Scientist: The target is an amino acid decarboxylase from Lacticaseibacillus rhamnosus: MSDYPVPTYTTTVTQSDVTLIATVTVIGRDLLITITGGDHPHIGDVLTLTKDQPIQTIRYPSHDNRFHKDDLLALPSAKALQPLLPGSCTILAGLHIDHISKVQIQAALDLSHKLAPELMTWLKHQTFATSRPHYYGPDESPA

The starting binder is a nanobody: QVQLVESGGGLVQPGRSLRLSCAASGYPLDLYNSAWYRQAPGKQRELVASINVNDKINYADSVKGRFTISRDNGKNTVYLQMNSLKPEDTAVYYCNVGEDIYWGQGTQVTVSS

Predicted starting complex, target first:
């Protein structure tokens, strides 16, 4: 079994007793990102994007008074990262705070905007192998 | 944070047009879903038009074909062009960003002979 080390980056931001944790996992040239926080972290939505594809969002159903718009936590980072993406990107986001207040909702949104430049700066300092279309050269022939 | 200021309301005769503006300060609007809601006296607030982060637009049936929502990201402003106004369009119109997180204070539209 091959165990490749997968580069990771984690950052934490806090405001008004709300903390968001962002973790980036690099898979080849693709990014898997989680943005979570609160008392019972979970995944409330999934965003997918590439440099050239629009951001798509799938929200999981909510059955209590949790913050329902977890994609709002990810959108600033998705927009900031999109032009820099080396491959595909998937962002999983979820915040759960029991009886979340308006101040905490605003703090979470403010924190999502603070995460975006941190993730962008980290990505700019990474080096990914440049992919080119593979063409048959003079020494290569299709069968 | 986002702060929202609506403008463009007023008193007009039926059949005329108004253009509402919602200028945002703070975070860019293209990170959020934006919408216009309205509330007539004694009625619940209702969705009029929305535009999401991918520019998908929806309208209430009562305004479809007459109203147009748009967003100018350079000015950080969302608009509602209201044509062929009817007395039943009389309401306070509210700008909404983030699906109900940020609200403006509203602008009055009155359509009366």
């Amino acid at each position: 079994m091959s165990d490749y080390p997968v580069p990771t980056y984690t950052t934490t931001v806090t405001q008004s007793d709300v903390t968001l944790i962002a973790t980036v996992t690099v898979i080849g040239r693709d990014l898997l990102i989680t943005i979570t926080g609160g008392d019972h972290p979970h995944i409330g939505d999934v965003l997918t994007l590439t440099k050239d594809q629009p951001i798509q969002t799938i929200r999981y159903p909510s059955h209590d008074n949790r913050f329902h718009k977890d994609d709002l936590l990810a959108l600033p980072s998705a927009k900031a990262l999109q032009p820099l993406l080396p491959g595909s990107c998937t962002i999983l986001a979820g915040l759960h705070i029991d009886h979340i207040s308006k101040v905490q909702i605003q703090a979470a949104l403010d924190l999502s905007h603070k995460l975006a430049p941190e993730l962008m700066t980290w990505l700019k300092h990474q080096t990914f192998a440049t992919s080119r279309p593979h063409y048959y050269g003079p020494d290569e022939s299709p069968a | 944070q986002v702060q929202l200021v609506e403008s463009g309301g007023g008193l007009v005769q039926p059949g005329r047009s108004l253009r509402l503006s919602c200028a945002a300060s703070g975070y860019p609007l293209d990170l959020y879903n934006s919408a216009w809601y309205r509330q007539a006296p004694g009625k619940q607030r209702e969705l009029v038009a929305s535009i999401n982060v991918n520019d998908k637009i929806n309208y209430a049936d009562s305004v479809k074909g007459r109203f147009t929502i748009s967003r100018d990201n350079g000015k950080n402003t969302v608009y509602l062009q209201m044509n062929s106004l009817k007395p039943e369009d009389t309401a306070v119109y509210y700008c909404n960003v983030g699906e109900d997180i940020y609200w403006g204070q509203g602008t009055q539209v009155t359509v009366s002979s």

Where does it sit, numbering each chain sequentially rather than by an antibody scheme?

Colleague: Mostly against target helices carrying L72, L75, P76, K79, Q106, L109, D110 and H113. It also reaches the target's R59 on a strand, and I55 and K69 in loops. All structures and outcomes here are computed, and none is confirmed by experiment.

Scientist: What does Y102M in the binder's CDR3 do?

Colleague: It is predicted to be tolerated, with about the same binding. Y102 packs against target Q106 and L109 and hydrogen-bonds to Q106. Methionine makes no lasting contact, and binder Q1 loses its backbone bond to target D110. However, binder Y27 gains contacts with Q106, L109 and D110, which may compensate. The parent sequence, meaning the best design so far, stays unchanged.

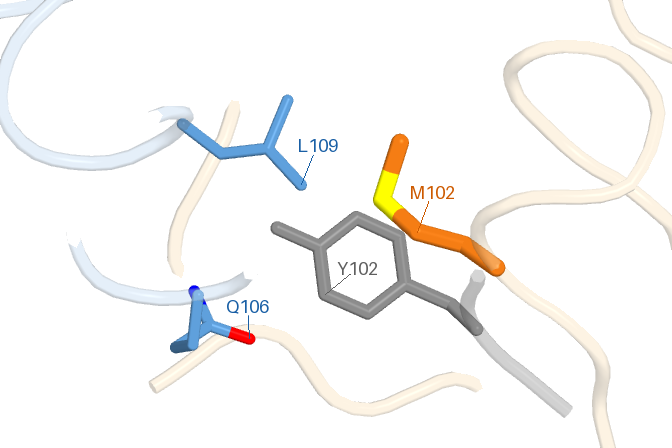
Y102M is shown near target Q106 and L109, with the old side chain gray, the new one orange and target residues blue. Dashes in these pictures mark polar contacts in a single prediction; the text goes by what most predictions agree on, which may be fewer bonds.

Scientist: And Y27F in CDR1 with V53T in CDR2?

Colleague: Computed binding goes down. In the parent sequence, Y27 hydrogen-bonds to target D110 and lies against H113, while V53 meets target L75. Phenylalanine lacks the bonding hydroxyl, and threonine brings a polar group to a greasy contact. Either could matter, but this design has no reliable placement to inspect.

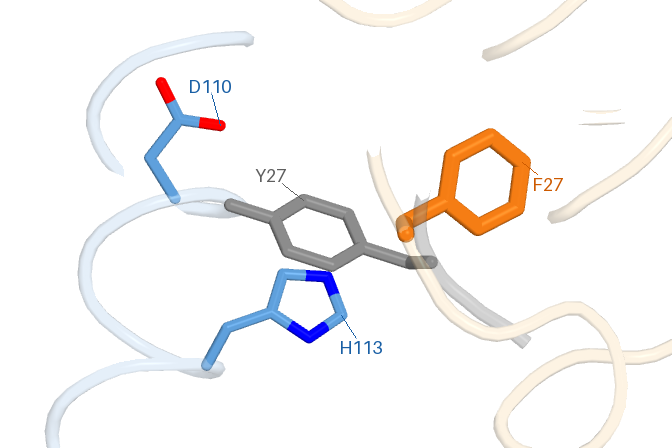
Y27F is shown with target D110 and H113.

Scientist: What about D30W and Y32R, both in CDR1?

Colleague: The pair is predicted to be very damaging. D30 only grazes target K79, whereas Y32 rests on target L72 and hydrogen-bonds to H113. Arginine may suit that partly nonpolar spot poorly, or tryptophan may be too large. The new binding geometry is uncertain, and the effects cannot be separated.

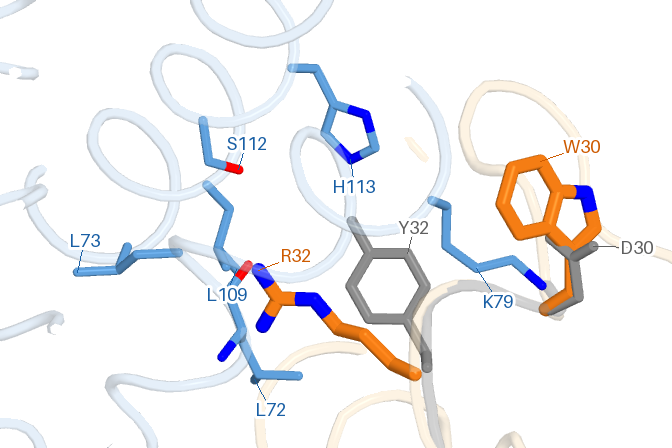
Y32R and D30W are laid onto the earlier design's pose, near target L72, K79 and H113.

Scientist: How does Y102S fare?

Colleague: It is predicted to be harmful. Serine is probably too short to reach target Q106 and L109 as tyrosine does, though the design cannot be placed with confidence. Since methionine is tolerated, bulk may count for more here than the hydrogen bond.

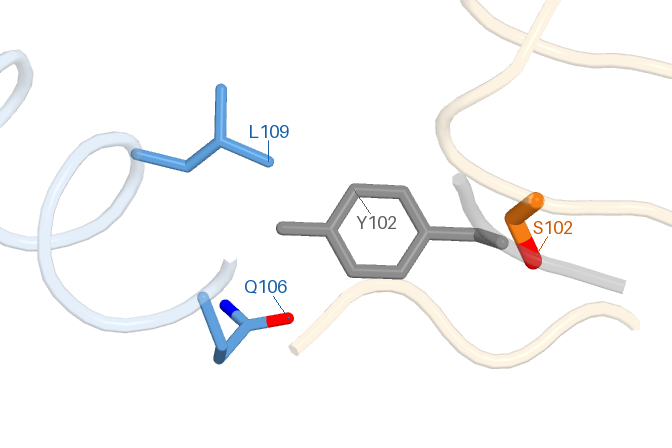
Y102S is shown with target Q106 and L109.

Scientist: And E99L in CDR3?

Colleague: Computed binding falls sharply. E99 forms a salt bridge with target R59 and leans on K69. Leucine offers no negative charge to those basic neighbours, a likely cause, although no dependable pose emerges.

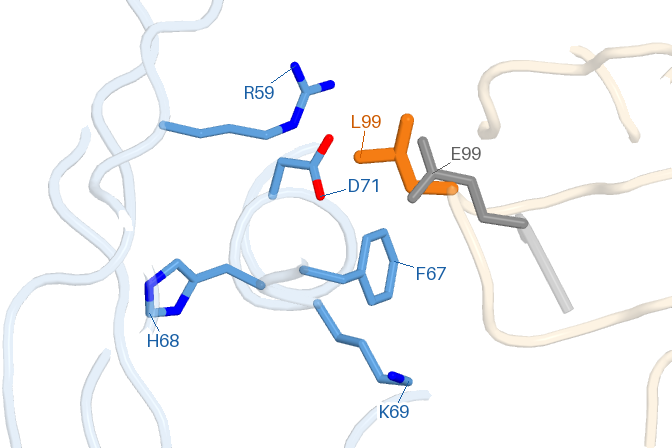
E99L is shown among target residues including R59, K69 and D71.

Scientist: What happens with D30F in CDR1 and G98A in CDR3?

Colleague: Together they are predicted to be advantageous. F30 packs against target K79, which aspartate only brushes, and A98 settles against target L72, which glycine hardly reaches. The ring may cover lysine's hydrocarbon stem while the methyl fills a small gap. Binder V53 also gains a backbone hydrogen bond to K79, and binder E99 bridges to target K69, though it nears the like-charged D71. Neither substitution can be credited alone, and both enter the parent sequence.

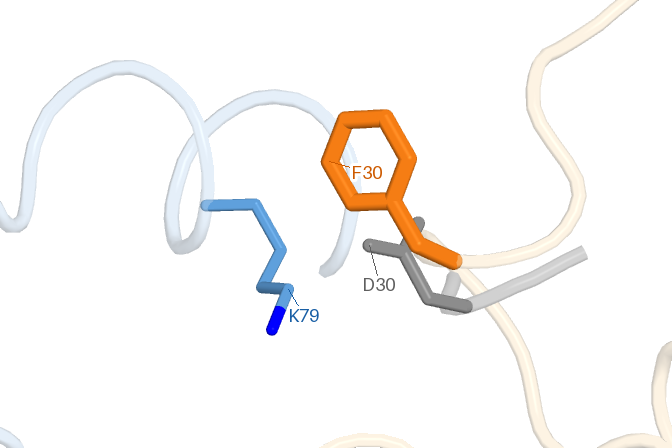
D30F is shown beside target K79.

Scientist: What about V53W with N54Y in CDR2?

Colleague: That design is predicted to be severely harmful. W53 spreads across target I55, T57 and L75 but loses the backbone bond to K79. Y54 gives up asparagine's contact with target P54 and its hydrogen bond to the I55 backbone. Binder E99 also loses its bridge to K69. The large rings may displace polar contacts that need precise spacing.

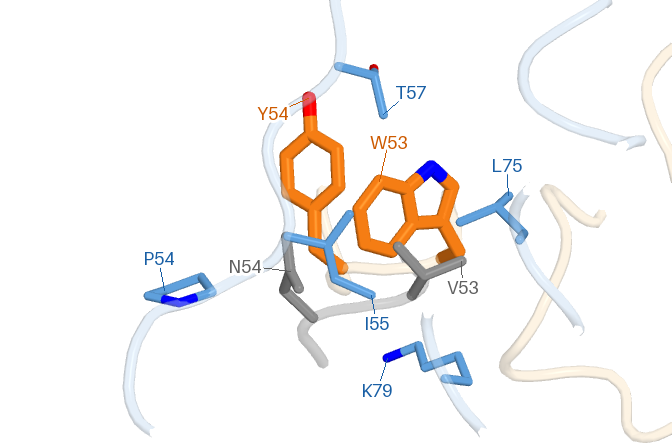
V53W and N54Y are shown with target P54, I55, T57, L75 and K79.

Scientist: And V53A alone?

Colleague: It lowers computed binding. Alanine loses the packing with target L75 and the backbone bond to K79, and binder Y102 stops hydrogen-bonding to target Q106. Valine's branched side chain seems to help seat the binder.

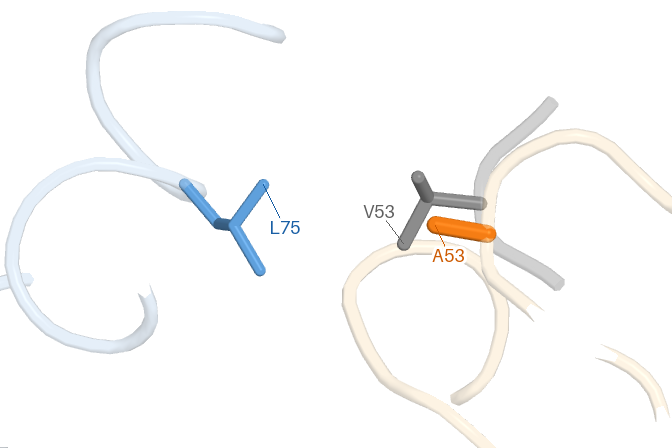
V53A is shown beside target L75.

Scientist: What do N33T in CDR1 and N52D in CDR2 do?

Colleague: Computed binding goes up, and both join the parent sequence. Neither position touches the target consistently, before or after, so the contacts do not explain the gain.

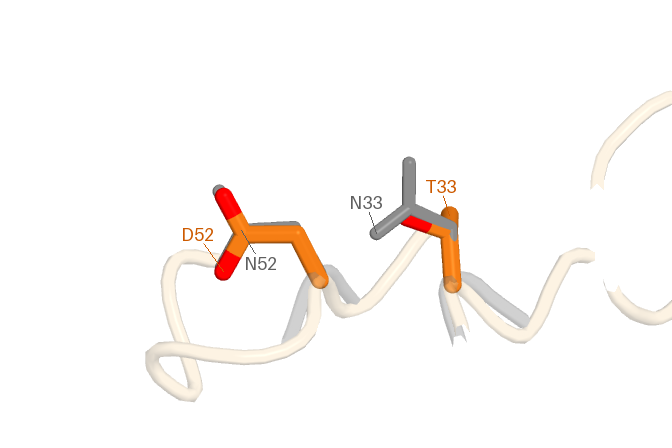
N33T and N52D are shown, with no target residue close enough to draw.

Scientist: How about F30S with A98S?

Colleague: A large drop in computed binding follows. S30 only skims target K79, where phenylalanine packs. S98 still meets target L72, but brings a hydroxyl to a hydrophobic neighbour. Nonpolar character probably matters at one or both positions.

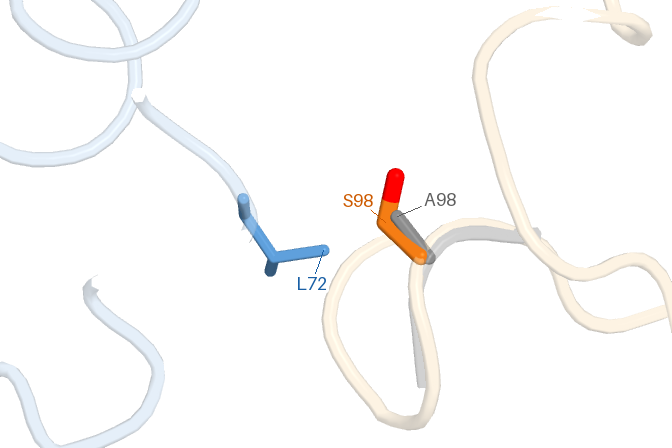
A98S is shown beside target L72.

Scientist: And Y27V with Y102F?

Colleague: This combination is predicted to be damaging. V27 loses tyrosine's contacts with target D110 and H113. F102 lies against target Q106 and L109 but cannot make the hydrogen bond to Q106. Elsewhere, binder Q1 loses its bond to D110, and binder A98 leaves L72. Either substitution could be responsible.

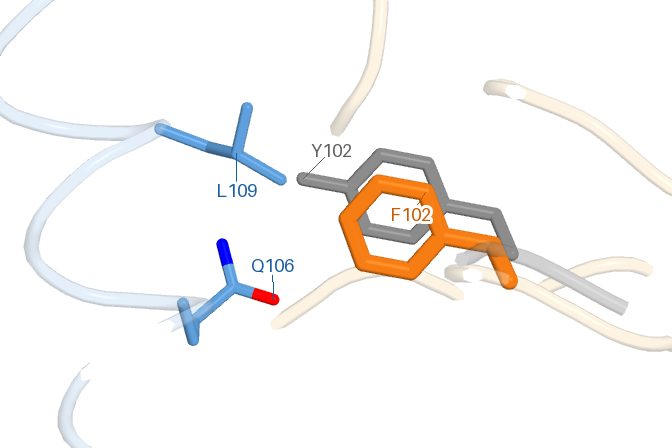
Y102F is shown with target Q106 and L109.

Scientist: What does L31V in CDR1 do?

Colleague: It is predicted to be helpful, and the parent sequence takes it on. Leucine touches target P76 and K79, and valine keeps both while adding L75 and H113. Binder Y27 also gains a hydrogen bond to the backbone of target D110. The shorter side chain plausibly lets the loop nestle closer to the helices.

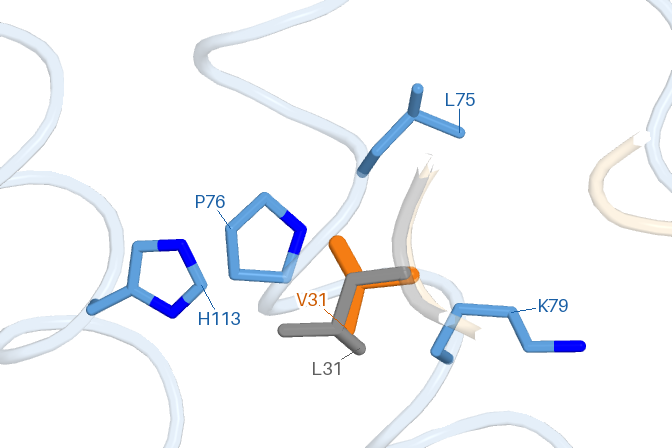
L31V is shown with target L75, P76, K79 and H113.

Scientist: What about Y32R with D100L in CDR3?

Colleague: Computed binding goes down steeply. The substitutions remove the ring that lies against target L72 and H113, its hydrogen bond to H113, and the salt bridge from D100 to target K69. Any of these losses could contribute, but the modelled arrangement is too uncertain to say.

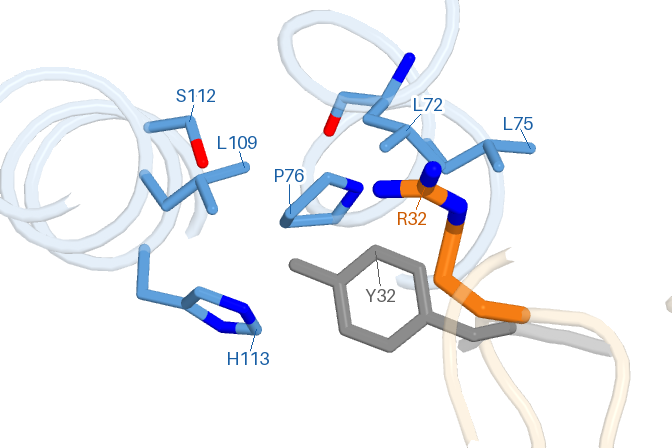
Y32R is laid onto the earlier design's pose, among target residues including L72, L109 and H113.

Scientist: And Y32F with Y102G?

Colleague: They are predicted to be highly damaging. F32 stays against target L72 and H113 without the hydrogen bond, while G102 loses hold of target Q106. A new contact between binder I101 and target L109 apparently cannot compensate. Serine at 102 is already unfavorable, so this does not establish that Y32 needs its hydroxyl.

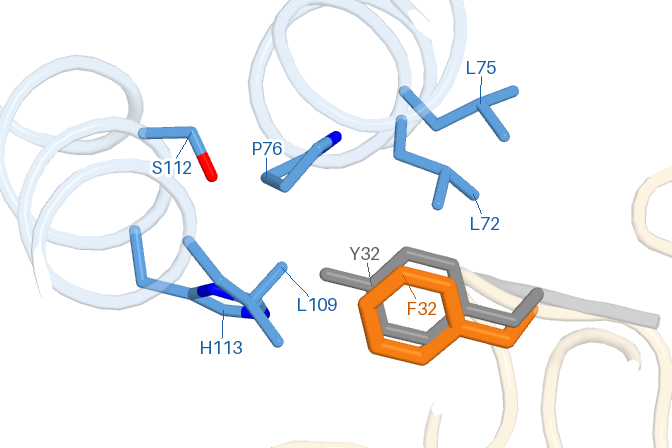
Y32F is shown with target residues including L72 and H113.

Scientist: How does Y32S fare by itself?

Colleague: It is predicted to be very harmful. Serine scarcely reaches target L72 and loses H113. Binder P28 now meets H113, but binder Y27 loses its packing and hydrogen bonds with target D110. This suggests that tyrosine both fills the space and positions the rest of CDR1.

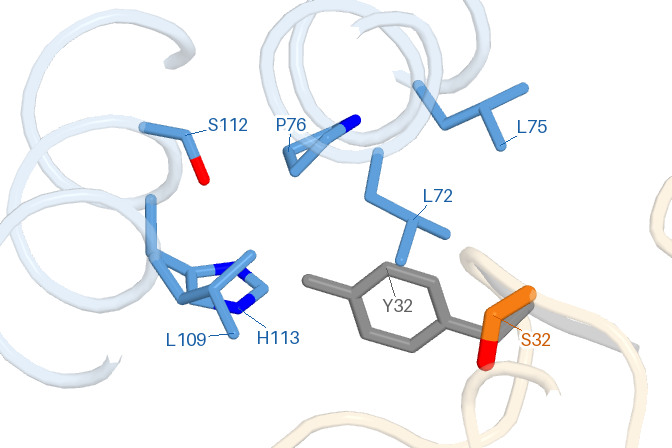
Y32S is shown with target residues including L72, L75 and H113.

Scientist: Which design comes out best overall?

Colleague: The one carrying D30F, L31V, N33T, N52D and G98A, whose predicted binding is far better than the start's and whose interface is modelled confidently: QVQLVESGGGLVQPGRSLRLSCAASGYPLFVYTSAWYRQAPGKQRELVASIDVNDKINYADSVKGRFTISRDNGKNTVYLQMNSLKPEDTAVYYCNVAEDIYWGQGTQVTVSS

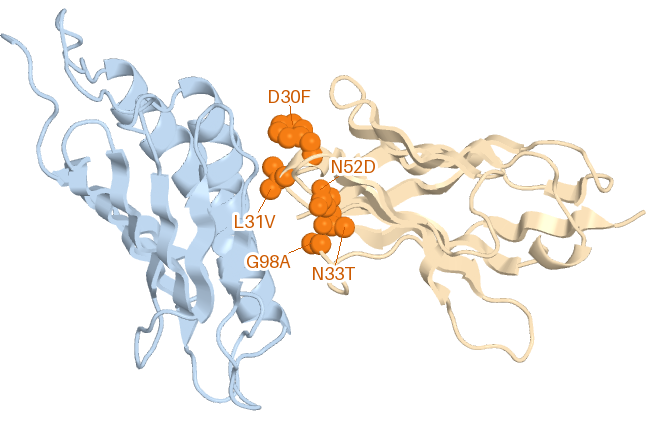
The final complex is shown with the target pale blue, the binder pale orange and side chains that differ from the start as orange spheres.

Scientist: So what does this target want from a binder?

Colleague: The predictions favor snug nonpolar packing on its helices, flanked by polar contacts. In CDR1, that means Y32 against target L72 and H113, Y27 bonding to target D110, and compact V31 near target L75 and P76. F30 on target K79 and A98 on target L72 are favored as a pair, as are T33 and D52, which lack lasting contacts.

In CDR2, they favor medium-sized V53 against target L75, with N54 bonding to the I55 backbone. In CDR3, they favor acidic E99 facing target R59, probably D100 facing K69, and a sizeable residue such as tyrosine or methionine at 102.

They argue against serine at 32 or 102, alanine at 53 and leucine at 99. Arginine at 32 and large aromatics at 53 and 54 also look best avoided, though that evidence comes only from paired substitutions.